# Fitting a helical minibinder to phosphoribosyl-AMP cyclohydrolase

A tryptophan on a beta strand is the landmark of this site on phosphoribosyl-AMP cyclohydrolase, an enzyme of histidine biosynthesis. Around its broad ring lie a helix, neighbouring strands and polar loops. The binder is a 66-residue miniprotein with three helices.

Target sequence: MITIDFQKMGGLIPAIIQDHATNEVLMVAFMDEKTLNLTLESGKTWFFSRSRNKYWMKGEESGNTQEVVEVLTDCDADAVVIKVKQNGPAACHTGNRSCFYVRWEDGQWVEHSEPLFDPAEVYKK

Starting binder: GIPYENLPPGRQVYVDAMDAFRAAGGDPNDHAAFDRFYEAYLRRRKANGEPLSEALLFMLDYFDAR

This is the structural model for those sequences.
Amino acid sequence: MITIDFQKMGGLIPAIIQDHATNEVLMVAFMDEKTLNLTLESGKTWFFSRSRNKYWMKGEESGNTQEVVEVLTDCDADAVVIKVKQNGPAACHTGNRSCFYVRWEDGQWVEHSEPLFDPAEVYKK
Amino acid sequence: GIPYENLPPGRQVYVDAMDAFRAAGGDPNDHAAFDRFYEAYLRRRKANGEPLSEALLFMLDYFDAR
Repeated sequence: MITIDFQKMGGLIPAIIQDHATNEVLMVAFMDEKTLNLTLESGKTWFFSRSRNKYWMKGEESGNTQEVVEVLTDCDADAVVIKVKQNGPAACHTGNRSCFYVRWEDGQWVEHSEPLFDPAEVYKK
Repeated sequence: GIPYENLPPGRQVYVDAMDAFRAAGGDPNDHAAFDRFYEAYLRRRKANGEPLSEALLFMLDYFDAR
């Protein structure tokens, strides 16, 4: 029986979020045991923010929620990959489909996608 | 997939809520409508004394505090 190991990283595990249809990596965030259980039971991704010391559901403000399709863990059970149906066009608060929109090319970091919406219009005030 | 009877109880509740939503004429592709229905479904379940996991009870409290 495999049990998820939260102790290795002080009560948290990294969660890698992938588009279930394309396998594009959309974002990385952190879960404790409560947010992992919330995610598994509610079918929406929930994360723990270390900087705000708060739980949050992805997309709770924007509507860009993530419906759980499949959950995988690694051989040490200390990380998860969650394949999601990404509601709305973008998984990143920057407006990009993926938070991983910057690529190392020829000695420098280069943006390789454009925002799908203006973040100032969605997250203003 | 995993047969319904082998799902964790909280996941069974999710499946039951989606089935009820569809039976009421809900559009599965309207995720905002389902989310509102699901929350109401969980609140009715709690009010009726039907079991909810610790995680789902926390979620209801979270949304009450917003």

All structures and binding effects here are predicted by computation, and none is measured in a laboratory. Each candidate edits the binder's parent sequence, meaning the best design so far, and its edits carry forward only if it ranks better.

## 1. Candidate M18H

M18 sits in helix 1 of the starting binder, which has no reliable docked position from which to read contacts. With histidine here, predicted binding is greatly improved, and M18H enters the parent sequence. H18 hydrogen bonds to E67 on a target strand. A side chain that can donate to this carboxylate, as methionine cannot, probably helps hold the binder in place.

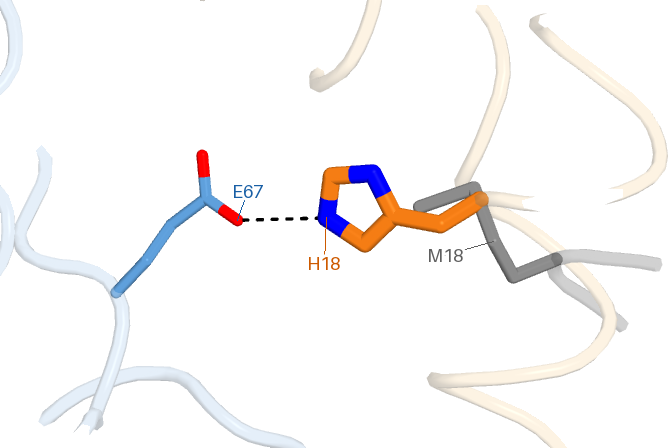
M18H beside target E67, with the old side chain gray, the new one orange and target residues blue. In every panel, a dashed line is a polar contact in that particular model; the discussion ignores those that don't recur across predictions.

## 2. Candidate D35E

In helix 2, D35 forms a salt bridge with target K44 and a hydrogen bond to target T65, while lying near the like charge of target E67. The glutamate version ranks far worse, and its placement becomes uncertain. Since the charge is unchanged, the likely problem is reach: an extra methylene would push the carboxylate out of line with its partners.

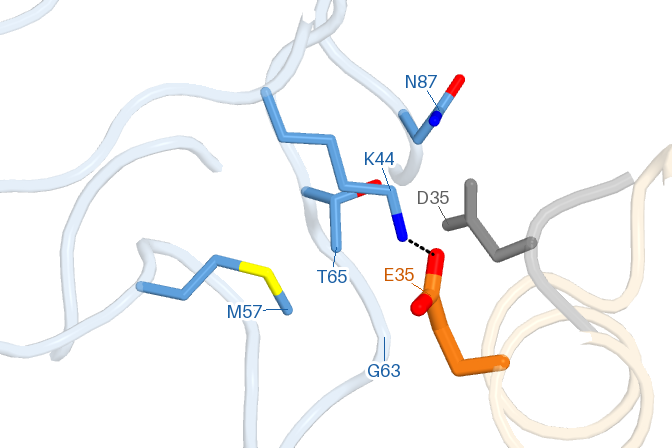
D35E among target K44, M57, G63, T65 and N87.

## 3. Candidate F63V

F63, in helix 3, rests against target M57. Computed binding goes down sharply with valine. V63 finds no lasting contact, and new packing between binder H31 and target K85 does not compensate. Valine is hydrophobic too, but seems too short to reach the methionine.

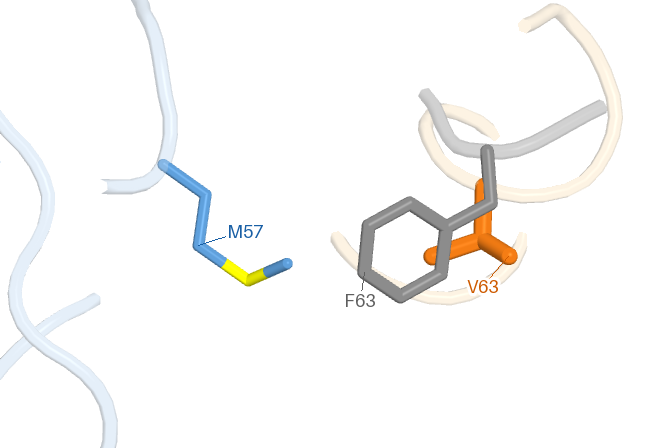
F63V next to target M57.

## 4. Candidate Y14K+L56A

Y14 in helix 1 lies over target S42 and G43 and hydrogen bonds to target E67, while L56 in helix 3 also touches that serine. This candidate is predicted to bind far worse, and no dependable complex emerges. Removing a ring and a leucine from one small patch plausibly leaves it uncovered, though the two effects cannot be separated.

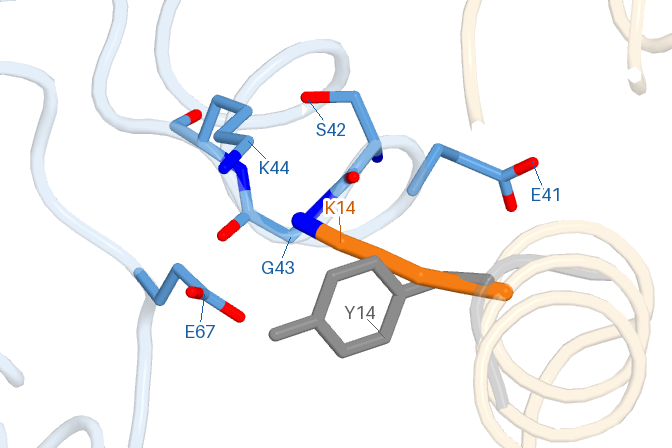
Y14K laid onto the earlier design's pose, with target E41, S42, G43, K44 and E67.

## 5. Candidate A32R

A32 in helix 2 has no consistent contact with the target. The predicted effect of arginine is positive, so A32R joins M18H in the parent sequence. R32 hydrogen bonds to the backbone of target S62, and binder H31 gains a bond to the backbone of target G63. The long side chain appears to reach a loop that alanine cannot, perhaps steadying its neighbour as well.

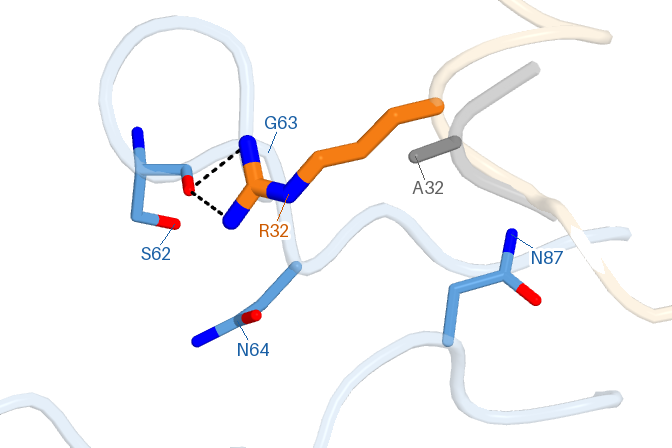
A32R with target S62, G63, N64 and N87.

## 6. Candidate Y14R+F34V

Binder Y14 covers target S42 and G43 and bonds to target E67, which F34 in helix 2 only grazes. Predicted binding is greatly reduced. R14 still touches target G43 but brings positive charge near target K44, and V34 makes no stable contact. Binder R11 gains packing against target E41 and G43, while binder H18 and Y38 lose their hydrogen bonds. Repulsion and the missing ring are plausible causes, though F34V may contribute.

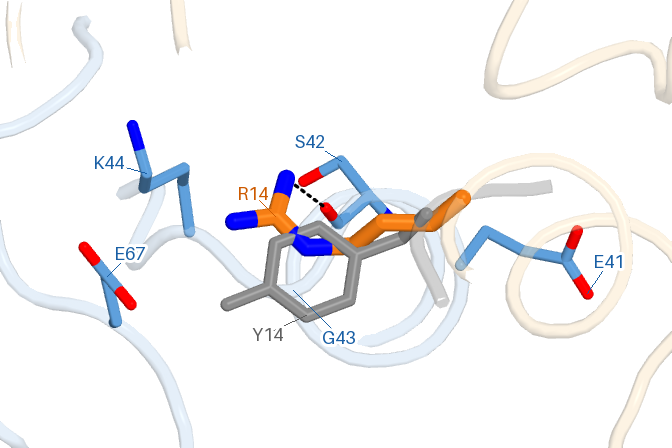
Y14R near target E41, S42, G43, K44 and E67.

## 7. Candidate H18M

This edit restores the original methionine where H18 bonds to target E67. It ranks far worse. M18 has no steady partner, binder Y14 loses its own bond to that glutamate, and the backbones of binder G10 and R11 release target E41. The histidine therefore seems to hold a whole stretch of helix 1 in register.

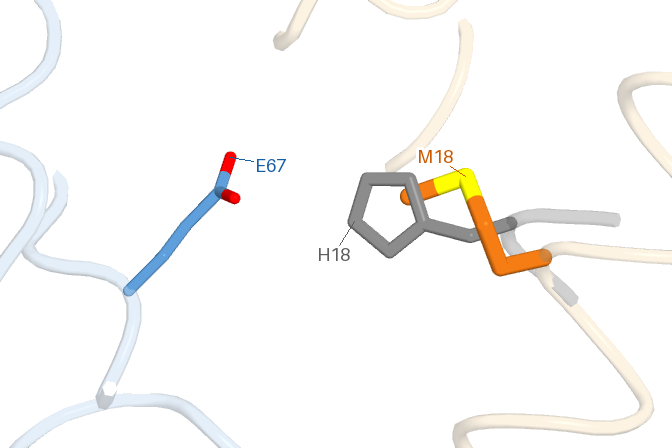
H18M beside target E67.

## 8. Candidate G10Y+Y14N

Both edits fall in helix 1, where the G10 backbone bonds to target E41 and Y14 engages target S42, G43 and E67. Computed binding drops steeply, leaving no well-defined pose. Tyrosine may crowd the close approach that glycine allows, and asparagine may be too short to replace the ring. Either could be responsible.

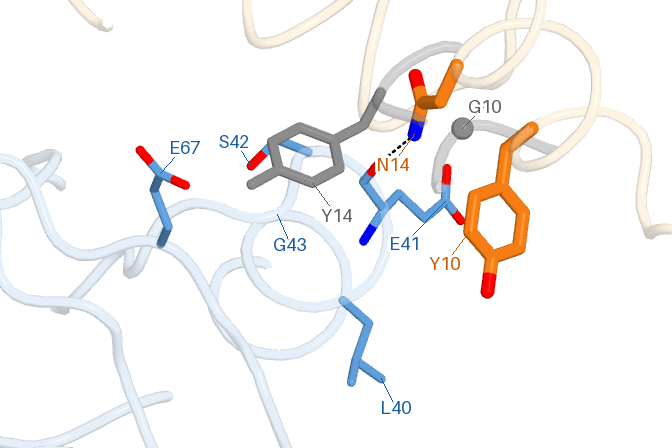
G10Y+Y14N with target L40, E41, S42, G43 and E67.

## 9. Candidate L56I

L56 sits against S42 at the end of the target helix. Swapping it for its isomer has a strongly negative predicted effect. I56 touches target E41 and S42, and binder F63 picks up target W46. However, binder H18, D35 and Y38 lose their hydrogen bonds to target E67, T65 and the S42 backbone, respectively. Branching closer to the main chain may shift the binder enough to disturb distant polar contacts.

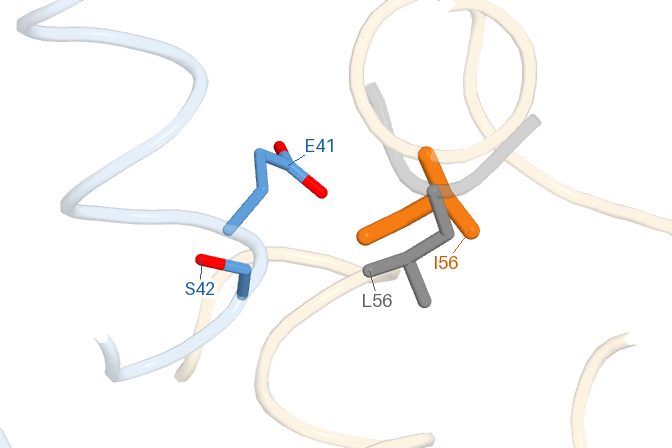
L56I against target E41 and S42.

## 10. Candidate F63Y

Here a hydroxyl is added to the F63 ring, which contacts target M57. The candidate is predicted to bind far worse. Y63 only brushes the methionine, perhaps because its polar tip forces the ring to sit differently. Together with F63V, this suggests a need for both reach and a nonpolar surface.

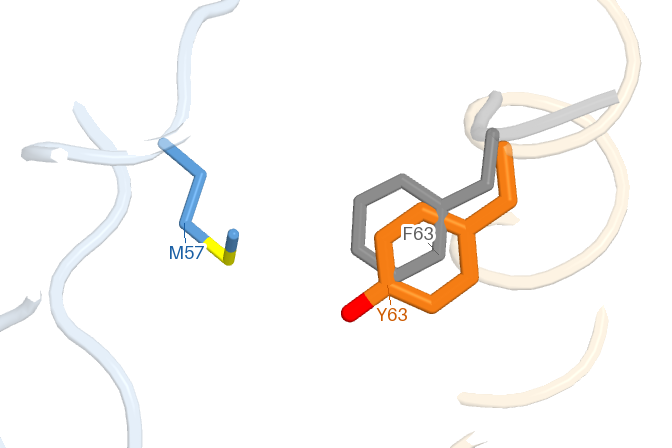
F63Y next to target M57.

## 11. Candidate Y62W

Y62 in helix 3 lies against target W46 and E60, and hydrogen bonds to that glutamate and the target Y55 backbone. Tryptophan ranks worse. W62 packs with target W46 and Y55 and still bonds to target E60, but lacks the backbone bond. The larger ring apparently replaces only part of what tyrosine does, whose hydroxyl can both donate and accept.

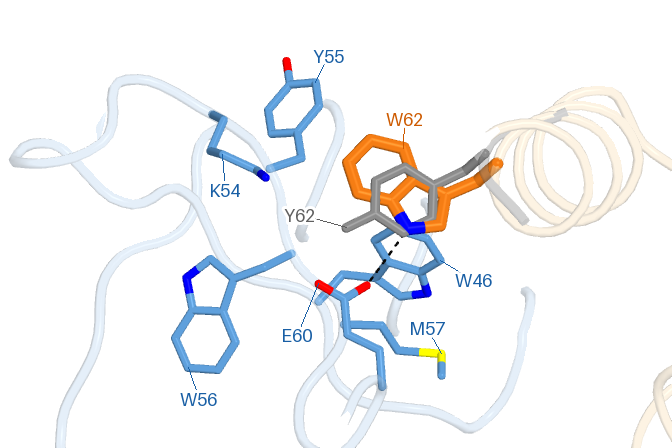
Y62W among target W46, K54, Y55, W56, M57 and E60.

## 12. Candidate R66S

R66, the binder's last residue, makes glancing contact with target E60. Predicted binding is essentially unchanged with serine, so the parent sequence keeps arginine. S66 has no persistent contact, suggesting that this loose pairing of opposite charges is worth little.

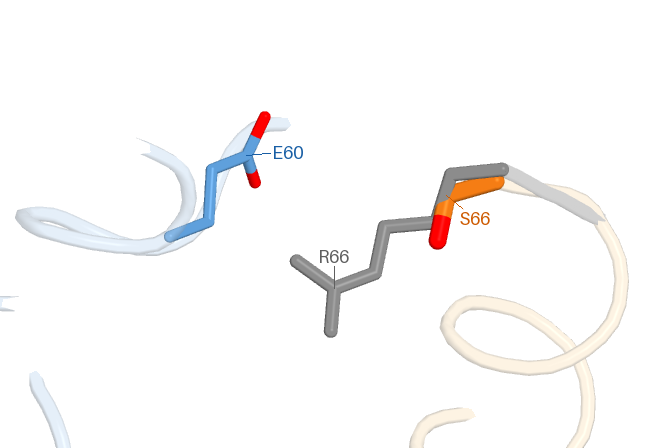
R66S near target E60.

## 13. Candidate Y62P

Proline replaces the tyrosine that engages target W46, E60 and the Y55 backbone. Computed binding goes far down, and the binder can no longer be placed reliably. Proline offers neither an aromatic ring nor a hydroxyl, and its lack of a backbone NH probably disrupts helix 3 as well.

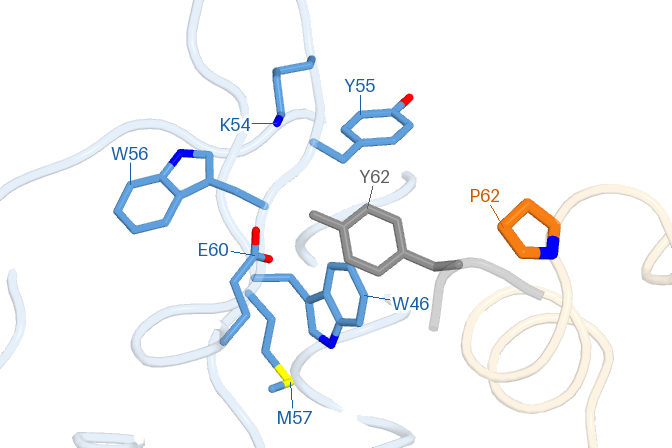
Y62P laid onto the earlier design's pose, with target W46, Y55, M57 and E60 among the residues drawn.

## 14. Candidate D35W+Y38S

In helix 2, D35 pairs with target K44 and T65, and Y38 hydrogen bonds to the backbone of target S42. The double edit ranks far worse and yields no trustworthy pose. Tryptophan cannot form the salt bridge, and serine probably cannot span tyrosine's distance, but their shares of the loss are unknown.

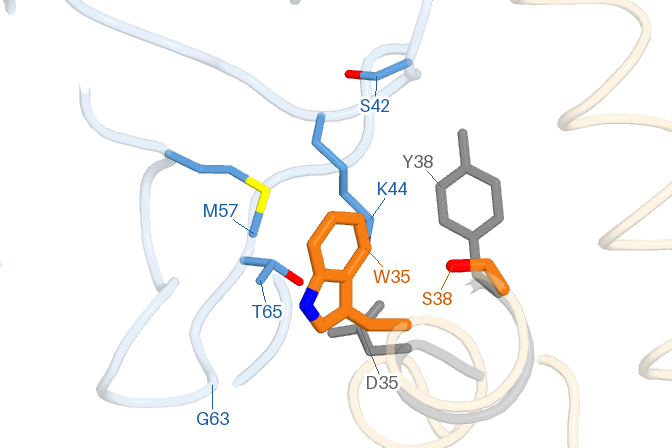
D35W+Y38S laid onto the earlier design's pose, with target S42, K44, M57, G63 and T65.

## 15. Candidate P8A+R11F

P8, in the loop before helix 1, skims target E41. R11, within that helix, bonds backbone to backbone with the same glutamate and also bonds to the target V68 backbone. Predicted binding is improved, and both edits enter the parent sequence.

A8 lightly touches target L40 and E41. F11 keeps the bond to target E41 and trades the other for packing against target G43, while binder Y14 gains packing with target E67. A flat ring plausibly suits the exposed backbone of a glycine, but neither edit is tested alone, so the credit belongs to the pair.

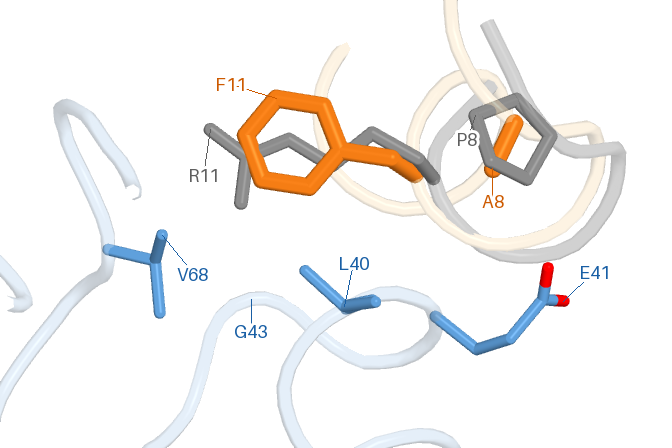
P8A+R11F with target L40, E41, G43 and V68.

## 16. Candidate G1S

G1, at the binder's N terminus, has no regular partner on the target. Computed binding stays about level with serine, and the edit is not kept. S1 finds no partner either, as might be expected of a chain end away from the interface.

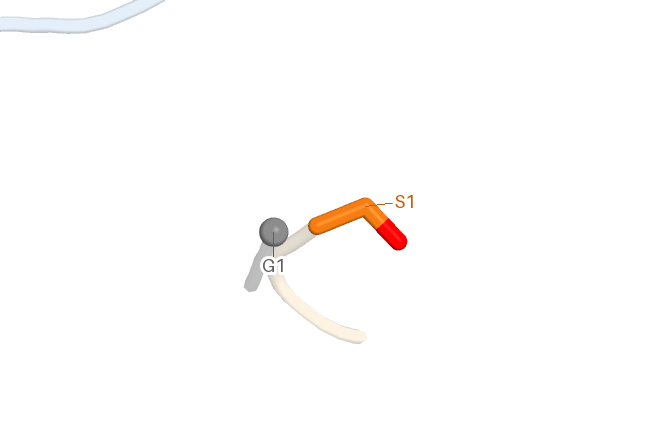
G1S, with no target residue close enough to draw.

## 17. Candidate F58Q

F58 in helix 3 leans on K34 and L38 of the target helix. The predicted effect of glutamine is negative. Q58 scarcely reaches either residue. Binder Y62 and F63 gain packing with target Y55 and W46, respectively, while binder Y14 loses its packing with target E67. A leucine and the carbon stem of a lysine likely suit a phenyl ring better than a polar amide.

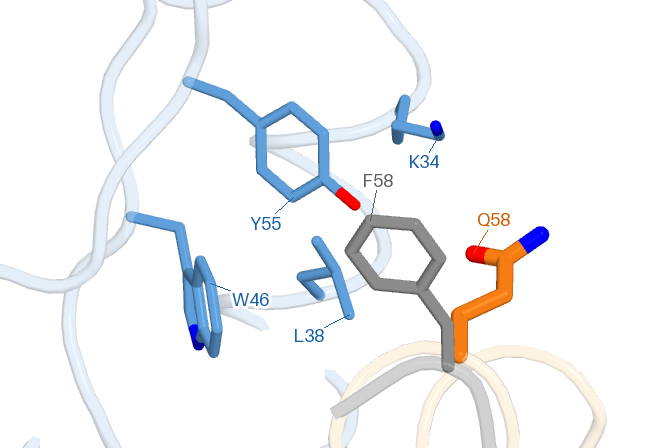
F58Q with target K34, L38, W46 and Y55.

## 18. Candidate N29D

N29 lies in the loop before helix 2, without a sustained target contact. Aspartate ranks about the same, so the parent sequence stands. D29 also lacks a partner, and although the backbone of binder P28 gains a hydrogen bond to target K85, that brings no evident benefit.

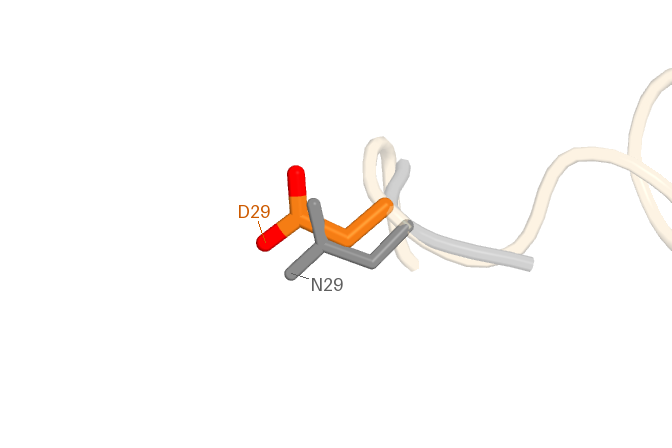
N29D, with no target residue near enough to be shown.

## 19. Candidate H31L

H31 in helix 2 bonds to the backbone of target G63 and rests against target N87. With leucine, the design is predicted to bind far worse. L31 packs against target K85 and N87 but cannot make the side-chain hydrogen bond. Binder R32 gains contact with target G63, and binder D35 with target T65 and N87, while binder F11 leaves target G43. The added contacts apparently cannot replace a polar anchor on this loop.

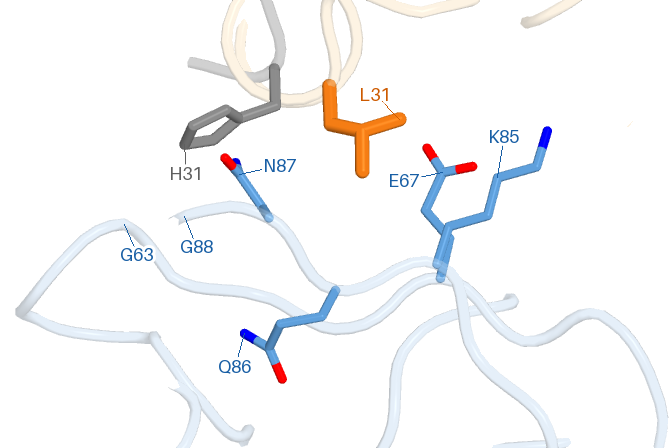
H31L among target G63, E67, K85, Q86, N87 and G88.

## What this target wants from a binder

The best design overall is candidate 15, carrying P8A+R11F+M18H+A32R. It ranks far better than the start, and its interface is predicted with confidence.

Final binder: GIPYENLAPGFQVYVDAHDAFRAAGGDPNDHRAFDRFYEAYLRRRKANGEPLSEALLFMLDYFDAR

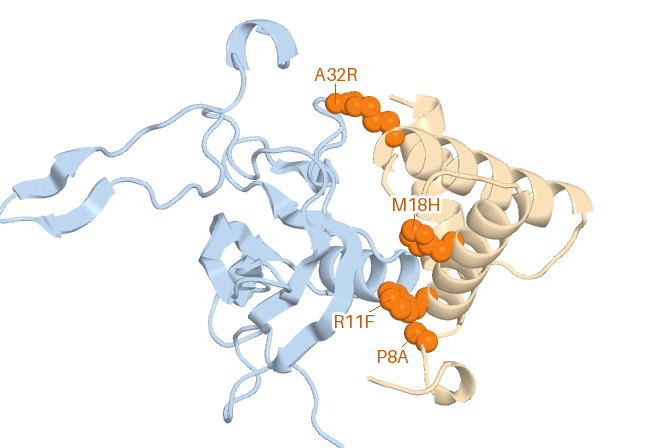
The final complex, with the target pale blue, the binder pale orange and side chains that differ from the start as orange spheres.

In helix 1, the predictions favor histidine at 18 as a hydrogen bond donor to target E67, a preference supported by both adding and removing it. They also favor tyrosine at 14, glycine at 10 and phenylalanine at 11 (alongside A8) against target E41 to G43, though that evidence comes from paired edits.

In helix 2, they favor polar groups of suitable length: histidine at 31 and arginine at 32 for the target's loop backbone, and a short aspartate at 35 for target K44 and T65. Binder Y38 adds a bond to the target S42 backbone but is never edited alone.

In helix 3, they favor closely fitted packing, with leucine at 56, phenylalanine at 58 and 63, and tyrosine at 62 against target W46 and E60. Binder S53, A55 and M59 also touch the target but remain untested.

The edits at binder positions 1, 29 and 66 make little computed difference. Within the interface, the predictions argue against nonpolar replacements for either histidine, proline at 62 and probably positive charge near target K44. They also warn against assuming that a similar side chain is safe, since D35E, L56I and F63Y each greatly reduce predicted binding.